The target is a bacterial (p)ppGpp synthetase II (guanosine-3',5'-bis(diphosphate) 3'-pyrophosphohydrolase / GTP pyrophosphokinase), possibly a single domain of it: MEHIEENLIEKSLQIALNAYAGQKDKAGKAYILHPLRLMAEMQTEEEMSVALLHDVIEDSDYTAQDLLGMGIPENIVKAVQLLSKVDGESYDDFIDRVLKNKLALKIKKADIEDNINVLRLNSLESKDLERVAKYHRAWQKLNNP

The starting design is a 63-residue minibinder: GEEEAKRELAKDLDEMADFVLRSAAKFPPWMRKNLIKMTIQAFKALLPEYDASKLENAYNATQ

In silico complex, binder last:
């Protein structure tokens, strides 16, 4: 007997693979490896789905309406929307929105922890250090609201 | 070249496979199987010729 949410993760993965096709991270690795690492660290299928989809709206042409129409549950789509920074929004305001949703918050903490790992970079430039400082401030805010 | 890039990707996928298998150990069998299955699908989408035997063996050995 299949688990009731088995189709959710499979659907989320297919969307993520399509959305991130051809994209590379800052170390030149396939971008999909980042959401896969996050997914593997989660504890529930809802969390896994959000981990896979967390950059889909920001980094592709998918919209929240597209995700709903494809059958992604409303609570997951809401978390993905909250994890998508909007143009003109300060990073601090973005983090404030994330703080108000437990699912988005959990994924954002894992996202920052993965992104701050400079050991995956081939070199460490001053731009990388600025990014690390930003992530560290965000992480402190997320853990000490 | 293309062949070198494929070898580098395969190494990255092998490292990710090890990470997934370590992470999967904490899940119930049905979730472990699901996570492994999804990982194989993702890896084959990235590199169709990827040797997924380690992940396949782990999938088949689960429950």
């Amino acid at each position: 007997m299949e688990h009731i949410e088995e189709n959710l993760i499979e659907k989320s993965l297919q969307i993520a693979l399509n959305a991130y096709a051809g994209q590379k991270d800052k170390a030149g690795k396939a971008y999909i490896l980042h959401p896969l690492r996050l997914m593997a660290e989660m504890q529930t299928e809802e969390e896994m789905s959000v981990a896979l989809l967390h950059d889909v709206i920001e980094d592709s042409d998918y919209t929240a309406q597209d995700l709903l129409g494809m059958g992604i549950p409303e609570n997951i789509v809401k978390a993905v929307q909250l994890l998508s920074k909007v143009d003109g929004e300060s990073y601090d305001d973005f983090i404030d929105r994330v703080l108000k949703n437990k699912l988005a918050l959990k994924i954002k903490k894992a996202d920052i922890e993965d992104n701050i790992n400079v050991l995956r970079l081939n070199s460490l430039e001053s731009k990388d250090l600025e990014r690390v400082a930003k992530y560290h401030r965000a992480w402190q805010k997320l853990n000490n609201p | 070249g293309e062949e070198e890039a494929k070898r580098e990707l395969a190494k990255d996928l092998d490292e990710m496979a090890d990470f997934v298998l370590r992470s999967a150990a904490k899940f119930p069998p049905w979730m472990r199987k699901n996570l492994i299955k999804m990982t194989i699908q993702a890896f084959k989408a990235l590199l169709p010729e990827y040797d997924a035997s380690k992940l396949e063996n782990a999938y088949n050995a689960t429950q």

The target site is mostly helical, with hydrophobic residues such as I9, L13, I32, L36 and A40 alongside charged ones such as E10, K29, R37 and E41. The binder meets it with helix 1, helix 2 and the loop between them. Every structure and binding outcome here comes from computation rather than experiment. Each mutant is made from, and compared with, the incumbent, the best binder so far.

## Mutant 1

We change F to I at position 19, S to T at 23 and N to Y at 34. Binder F19 rests on target R37, A40 and E41, S23 touches target A40, and N34 grazes the site. Is the prediction a gain, a loss or neutral?

A large loss. No reliable bound pose emerges, so contacts cannot tell us why.

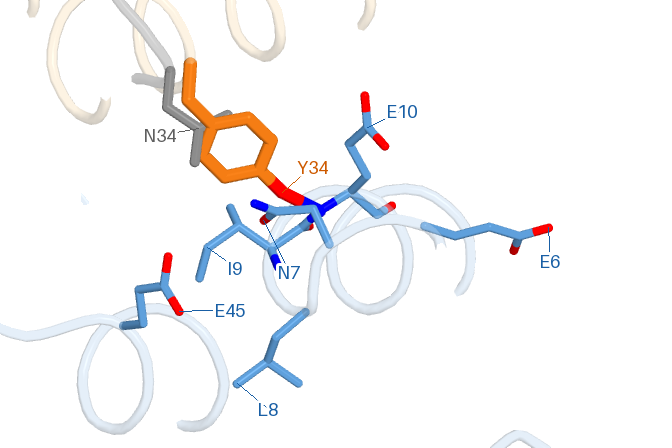
N to Y at position 34 near target E6, I9 and E45, with the old side chain gray, the new one orange and target residues blue. Throughout, dashed lines are the polar contacts of just the one model drawn; the text follows the consensus of the predictions, so the two can differ.

## Mutant 2

S23, on binder helix 1, touches target A40. What happens with S to K at position 23?

Predicted binding improves greatly, and this becomes the incumbent. Lysine keeps the A40 contact and forms a salt bridge with target E41. Its long stem and positive tip probably suit a hydrophobic spot beside an acid.

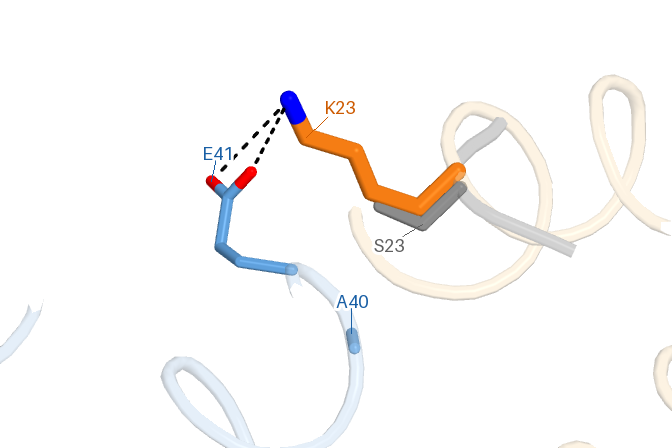
S to K at position 23, with target A40 and E41.

## Mutant 3

Q41, on binder helix 2, only brushes target E10, L13 and Q14. Does Q to Y at position 41 make the binder less effective?

No, it is predicted to be about equally effective, and the incumbent stays. The ring lies against target L13, Q14 and L17, but more contact need not mean a better design.

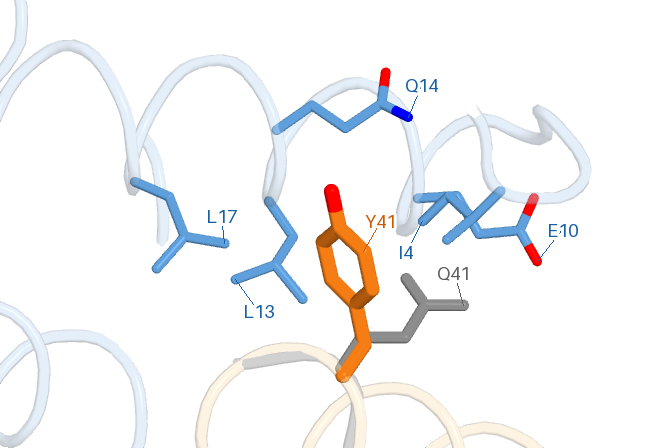
Q to Y at position 41, with target L13, Q14 and L17.

## Mutant 4

Binder N34 skims target N7, I9 and E45. Should we expect N to I at position 34 to boost binding?

Yes, a boost is predicted, and the substitution is kept. Isoleucine settles against target I9, and binder K37 gains a salt bridge with target E6. Both the hydrophobic match and the new charge pair may contribute.

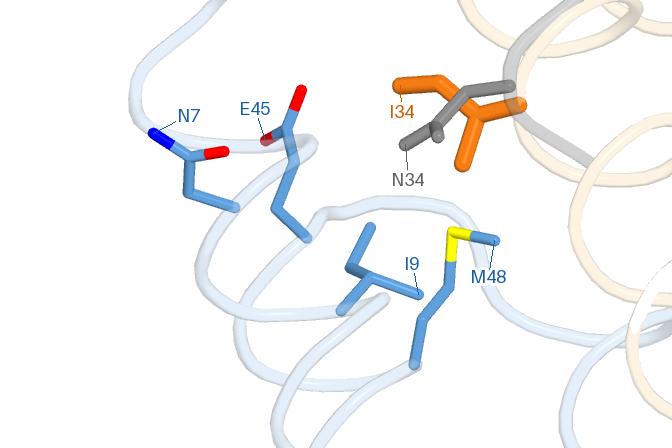
N to I at position 34, with target N7, I9 and E45.

## Mutant 5

Take F to E at position 19, M to G at 31 and I to F at 34. The old residues touch target R37, Q43 and T44, and I9, respectively. Does binding improve?

No, it is predicted to be far worse. Binder F34 reaches target I9, E45 and M48, but G31 loses steady contact and E19 sits near target E41. Charge repulsion and lost packing are plausible causes.

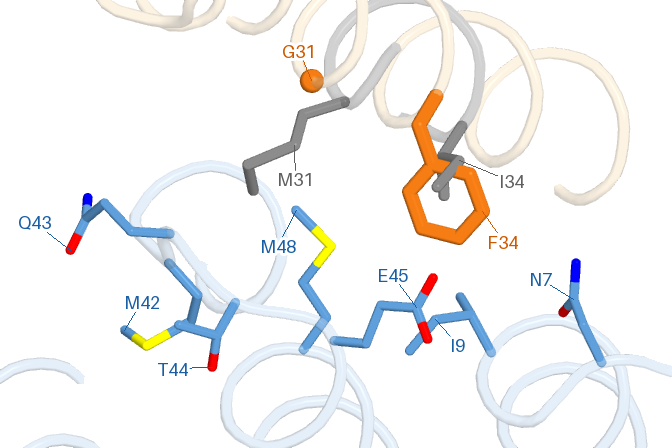
I to F at position 34 and M to G at 31, with target I9, Q43, T44 and M48.

## Mutant 6

F27, in the binder's loop, leans on target A40. Does F to I at position 27 reduce affinity?

No, predicted affinity seems steady, and the incumbent stays. Isoleucine only grazes target M42 and M48, suggesting that the ring contributes little.

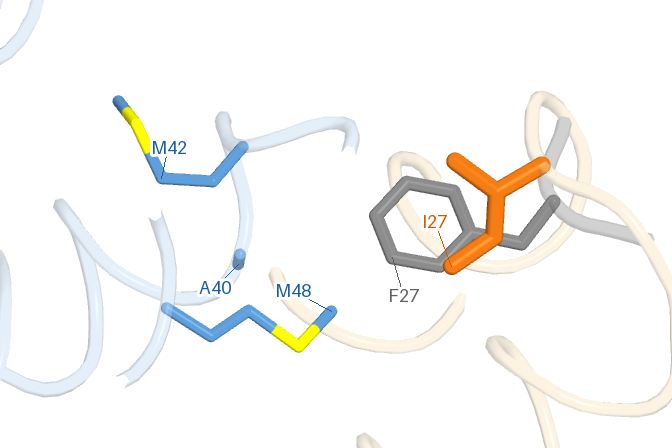
F to I at position 27, with target A40, M42 and M48.

## Mutant 7

Consider F to Y at position 19, A to T at 42 and L to P at 46. Binder F19 touches target R37, A42 meets target L13 and L36, and L46 meets target A30 and I32. Gain, loss or neutral?

A large predicted loss. Binder Y19 hydrogen-bonds to target E41 and T42 touches target I32 and L36, but P46 has no stable contact. Proline may disturb helix 2, and threonine may crowd a tight spot.

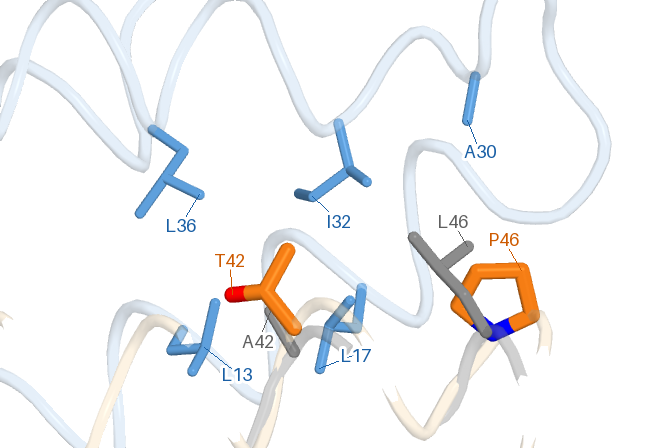
A to T at position 42 and L to P at 46, with target L13, A30, I32 and L36.

## Mutant 8

Binder M38 nestles among target I9, E10, L13 and M39. What happens with M to I at position 38?

Very little: predicted binding is roughly unchanged, so methionine stays. Isoleucine reaches the same residues, suggesting that either hydrophobic shape fits.

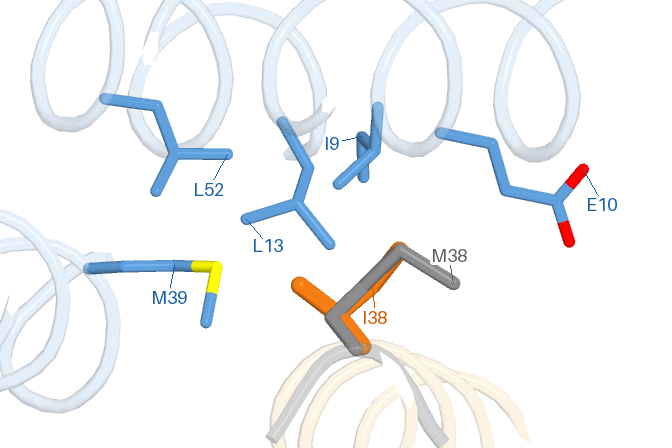
M to I at position 38, with target I9, E10, L13 and M39.

## Mutant 9

We change M to L at position 16, F to N at 19 and K to E at 37. Binder M16 covers target L33, L36 and R37, F19 also meets R37, and K37 pairs with target E6. Is the binder less effective?

Yes, far less, by prediction. Binder L16 holds target L36 and R37, but N19 and E37 make no lasting contact. Losing the ring and reversing the charge are both likely costs.

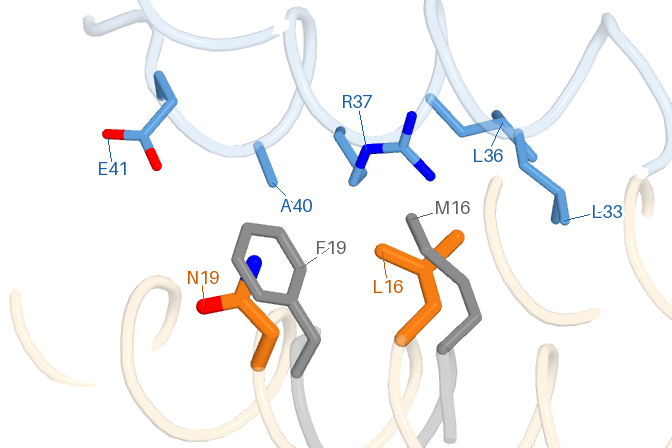
M to L at position 16 and F to N at 19, with target L33, L36 and R37.

## Mutant 10

Binder D12 forms a salt bridge with target K29. Should we expect a boost from D to Y at position 12?

No, expect a decline. Tyrosine lies against target K29 and L33, but that packing apparently cannot replace the charge pair.

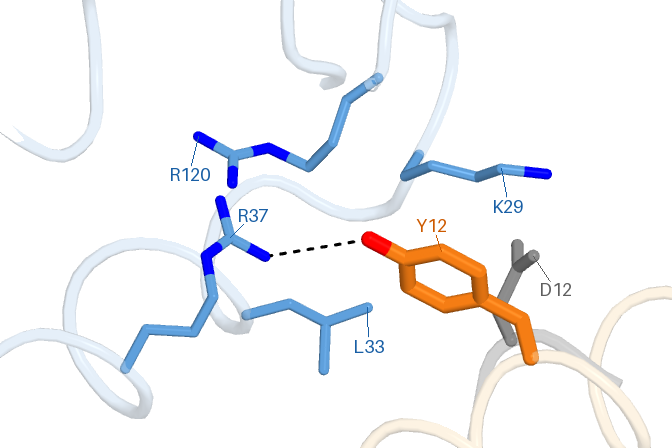
D to Y at position 12, with target K29 and L33.

## Mutant 11

Take M to L at position 31, M to I at 38 and Q to K at 41. Binder M31 touches target Q43 and T44, M38 covers the patch around target I9, and Q41 hydrogen-bonds to target E10. Does binding improve?

No, the prediction is roughly neutral, and the incumbent stays. Binder L31 meets target Q43 and M48, I38 keeps its patch, and K41 touches target E10 without the hydrogen bond. Largely preserved packing may explain the tie.

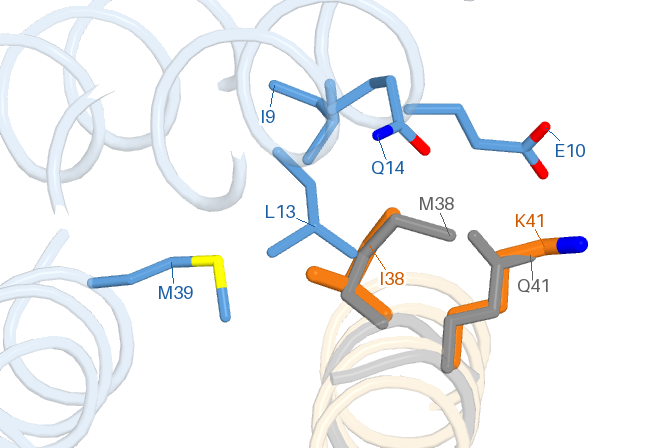
M to I at position 38 and Q to K at 41, with target I9, E10 and L13.

## Mutant 12

Consider D to E at position 12, K to I at 23 and Q to K at 41. The old residues make polar links to target K29, E41 and E10, respectively. Does affinity fall?

Yes, predicted affinity drops sharply. With no trustworthy pose, the cause is uncertain, though isoleucine cannot form the salt bridge to target E41.

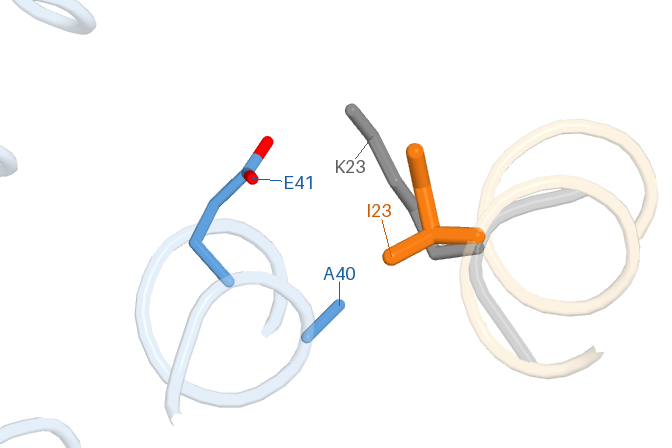
K to I at position 23, laid onto the incumbent's pose, with target A40 and E41.

## Mutant 13

We change M to D at position 16, F to E at 19 and L to Y at 46. Binder M16 and F19 together cover target L33, L36 and R37, while L46 meets target A30 and I32. Would you call this a gain, a loss or neutral?

A large predicted loss. Binder Y46 keeps those partners and hydrogen-bonds to the backbone of target Y20, but D16 retains only target L33, and E19 hardly reaches target R37. Acids probably serve poorly where helix 1 needs nonpolar bulk.

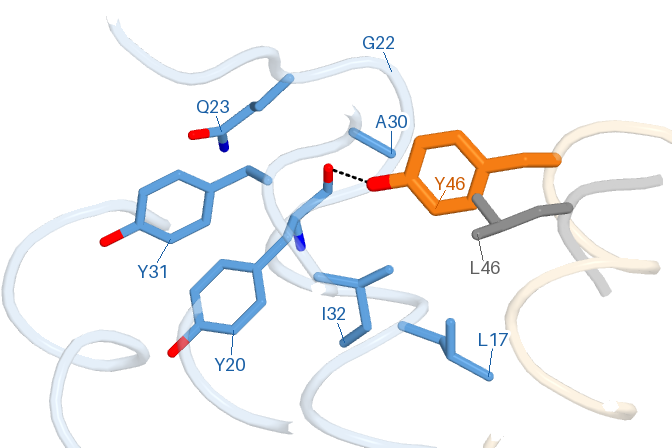
L to Y at position 46, with target Y20, A30 and I32.

## Mutant 14

Binder A42 sits against target L13 and L36. What happens with A to R at position 42?

Predicted binding gets much weaker, and no dependable pose remains. A long, charged side chain probably cannot fit against these leucines.

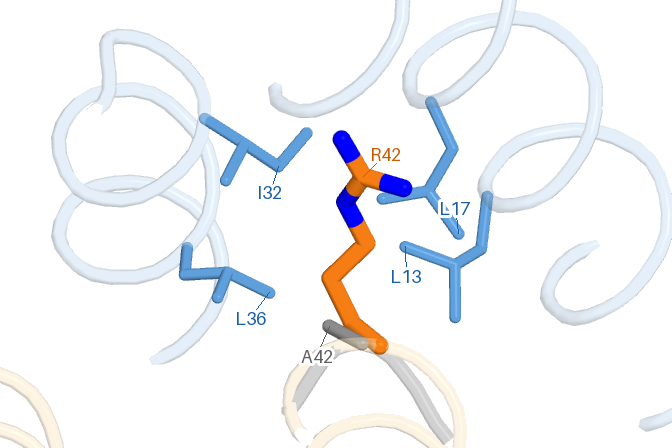
A to R at position 42, laid onto the incumbent's pose, with target L13 and L36.

## Mutant 15

Binder K23 touches target A40 and pairs with target E41. Does K to I at position 23, on its own, make the binder less effective?

Yes, it is predicted to be far less effective. Isoleucine keeps only the A40 contact, which points to the reach to E41 as lysine's main contribution.

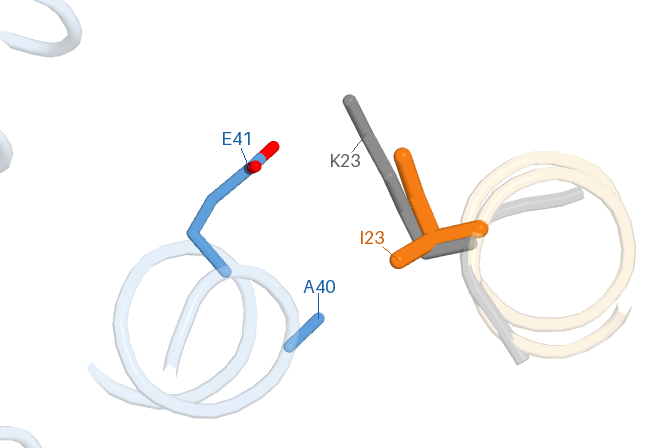
K to I at position 23, with target A40 and E41.

## Mutant 16

Take F to D at position 19, M to L at 38 and Q to R at 41. The old residues meet target R37, the I9 patch and E10, respectively. Is a boost likely?

No, expect a steep decline. Binder L38 keeps its patch, and R41 touches target L13 and hydrogen-bonds to target Q14, but D19 loses steady contact. The missing ring is a likely cause, though no mutant changes position 19 alone.

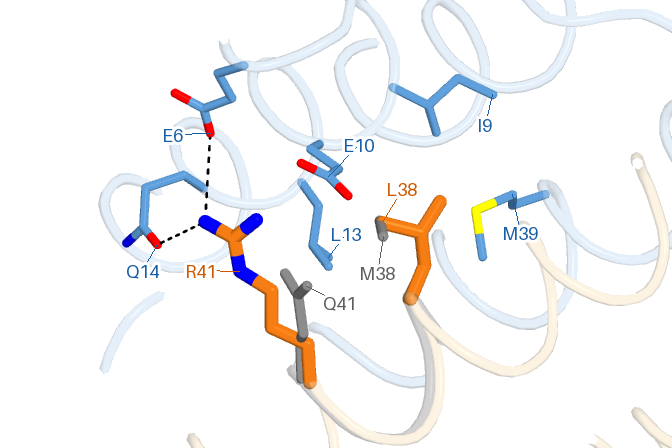
M to L at position 38 and Q to R at 41, with target E10, L13 and Q14.

## Mutant 17

Consider K to Y at position 23, F to L at 27 and M to T at 31. Binder K23 pairs with target E41, F27 touches target A40, and M31 meets target Q43 and T44. Does binding improve?

No, it is predicted to worsen. Tyrosine covers target A40 and E41, leucine meets target Q43, and threonine meets target M48. The lost salt bridge may account for the decline.

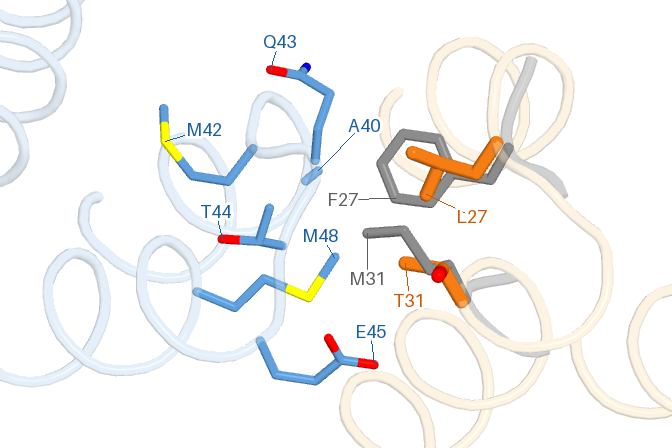
M to T at position 31 and F to L at 27, with target A40, Q43 and M48.

## Mutant 18

We change M to L at position 16, F to L at 27 and W to K at 30. Binder M16 covers target L33, L36 and R37, F27 touches target A40, and W30 rests on target E45. Does affinity fall?

No, predicted affinity rises, and all three substitutions are kept. Binder L16 holds target L36 and R37, L27 meets target Q43, and K30 lightly brushes target E2 and E45. Lysine may suit those acidic surroundings, but the contacts do not clearly explain the gain or single out a substitution.

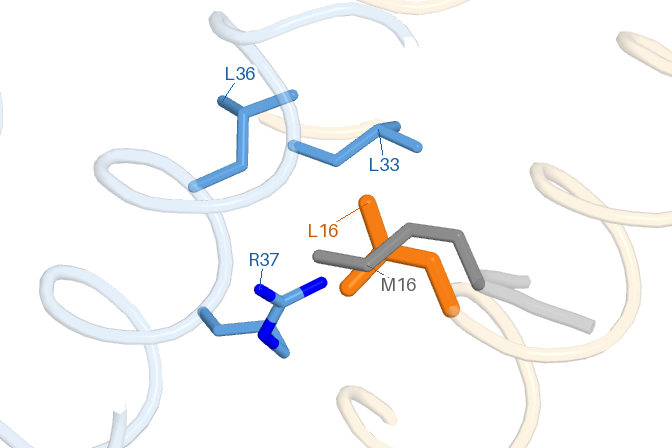
M to L at position 16, with target L33, L36 and R37.

## What the predictions favor

Mutant 18 is the best design overall and ranks far above the start. It carries M to L at position 16, S to K at 23, F to L at 27, W to K at 30 and N to I at 34.

Its sequence is: GEEEAKRELAKDLDELADFVLRKAAKLPPKMRKILIKMTIQAFKALLPEYDASKLENAYNATQ

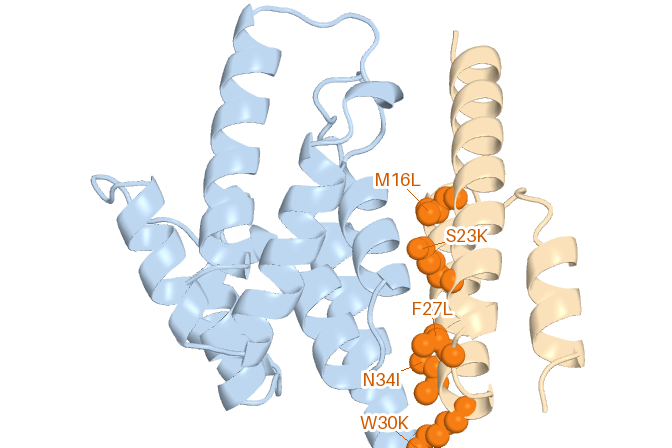
The final complex, with the target pale blue, the binder pale orange and side chains that differ from the start as orange spheres.

On binder helix 1, the predictions favor hydrophobic packing flanked by salt bridges. Aspartate at position 12 pairs with target K29, and lysine at 23 with target E41. Between them, leucine or methionine at 16 and phenylalanine at 19 cover target L36, R37 and A40.

On helix 2, they favor isoleucine at 34, methionine or isoleucine at 38, and a small residue, alanine, at 42. Binder L35, A45 and L46 complete the nonpolar face, though L35 and A45 are never varied. Position 41 and loop position 27 tolerate some change.

The predictions argue against removing either helix 1 salt bridge or placing a bulky, charged residue at 42. Acids at 16 or 19 and proline at 46 also look best avoided, although that evidence comes only from combined substitutions.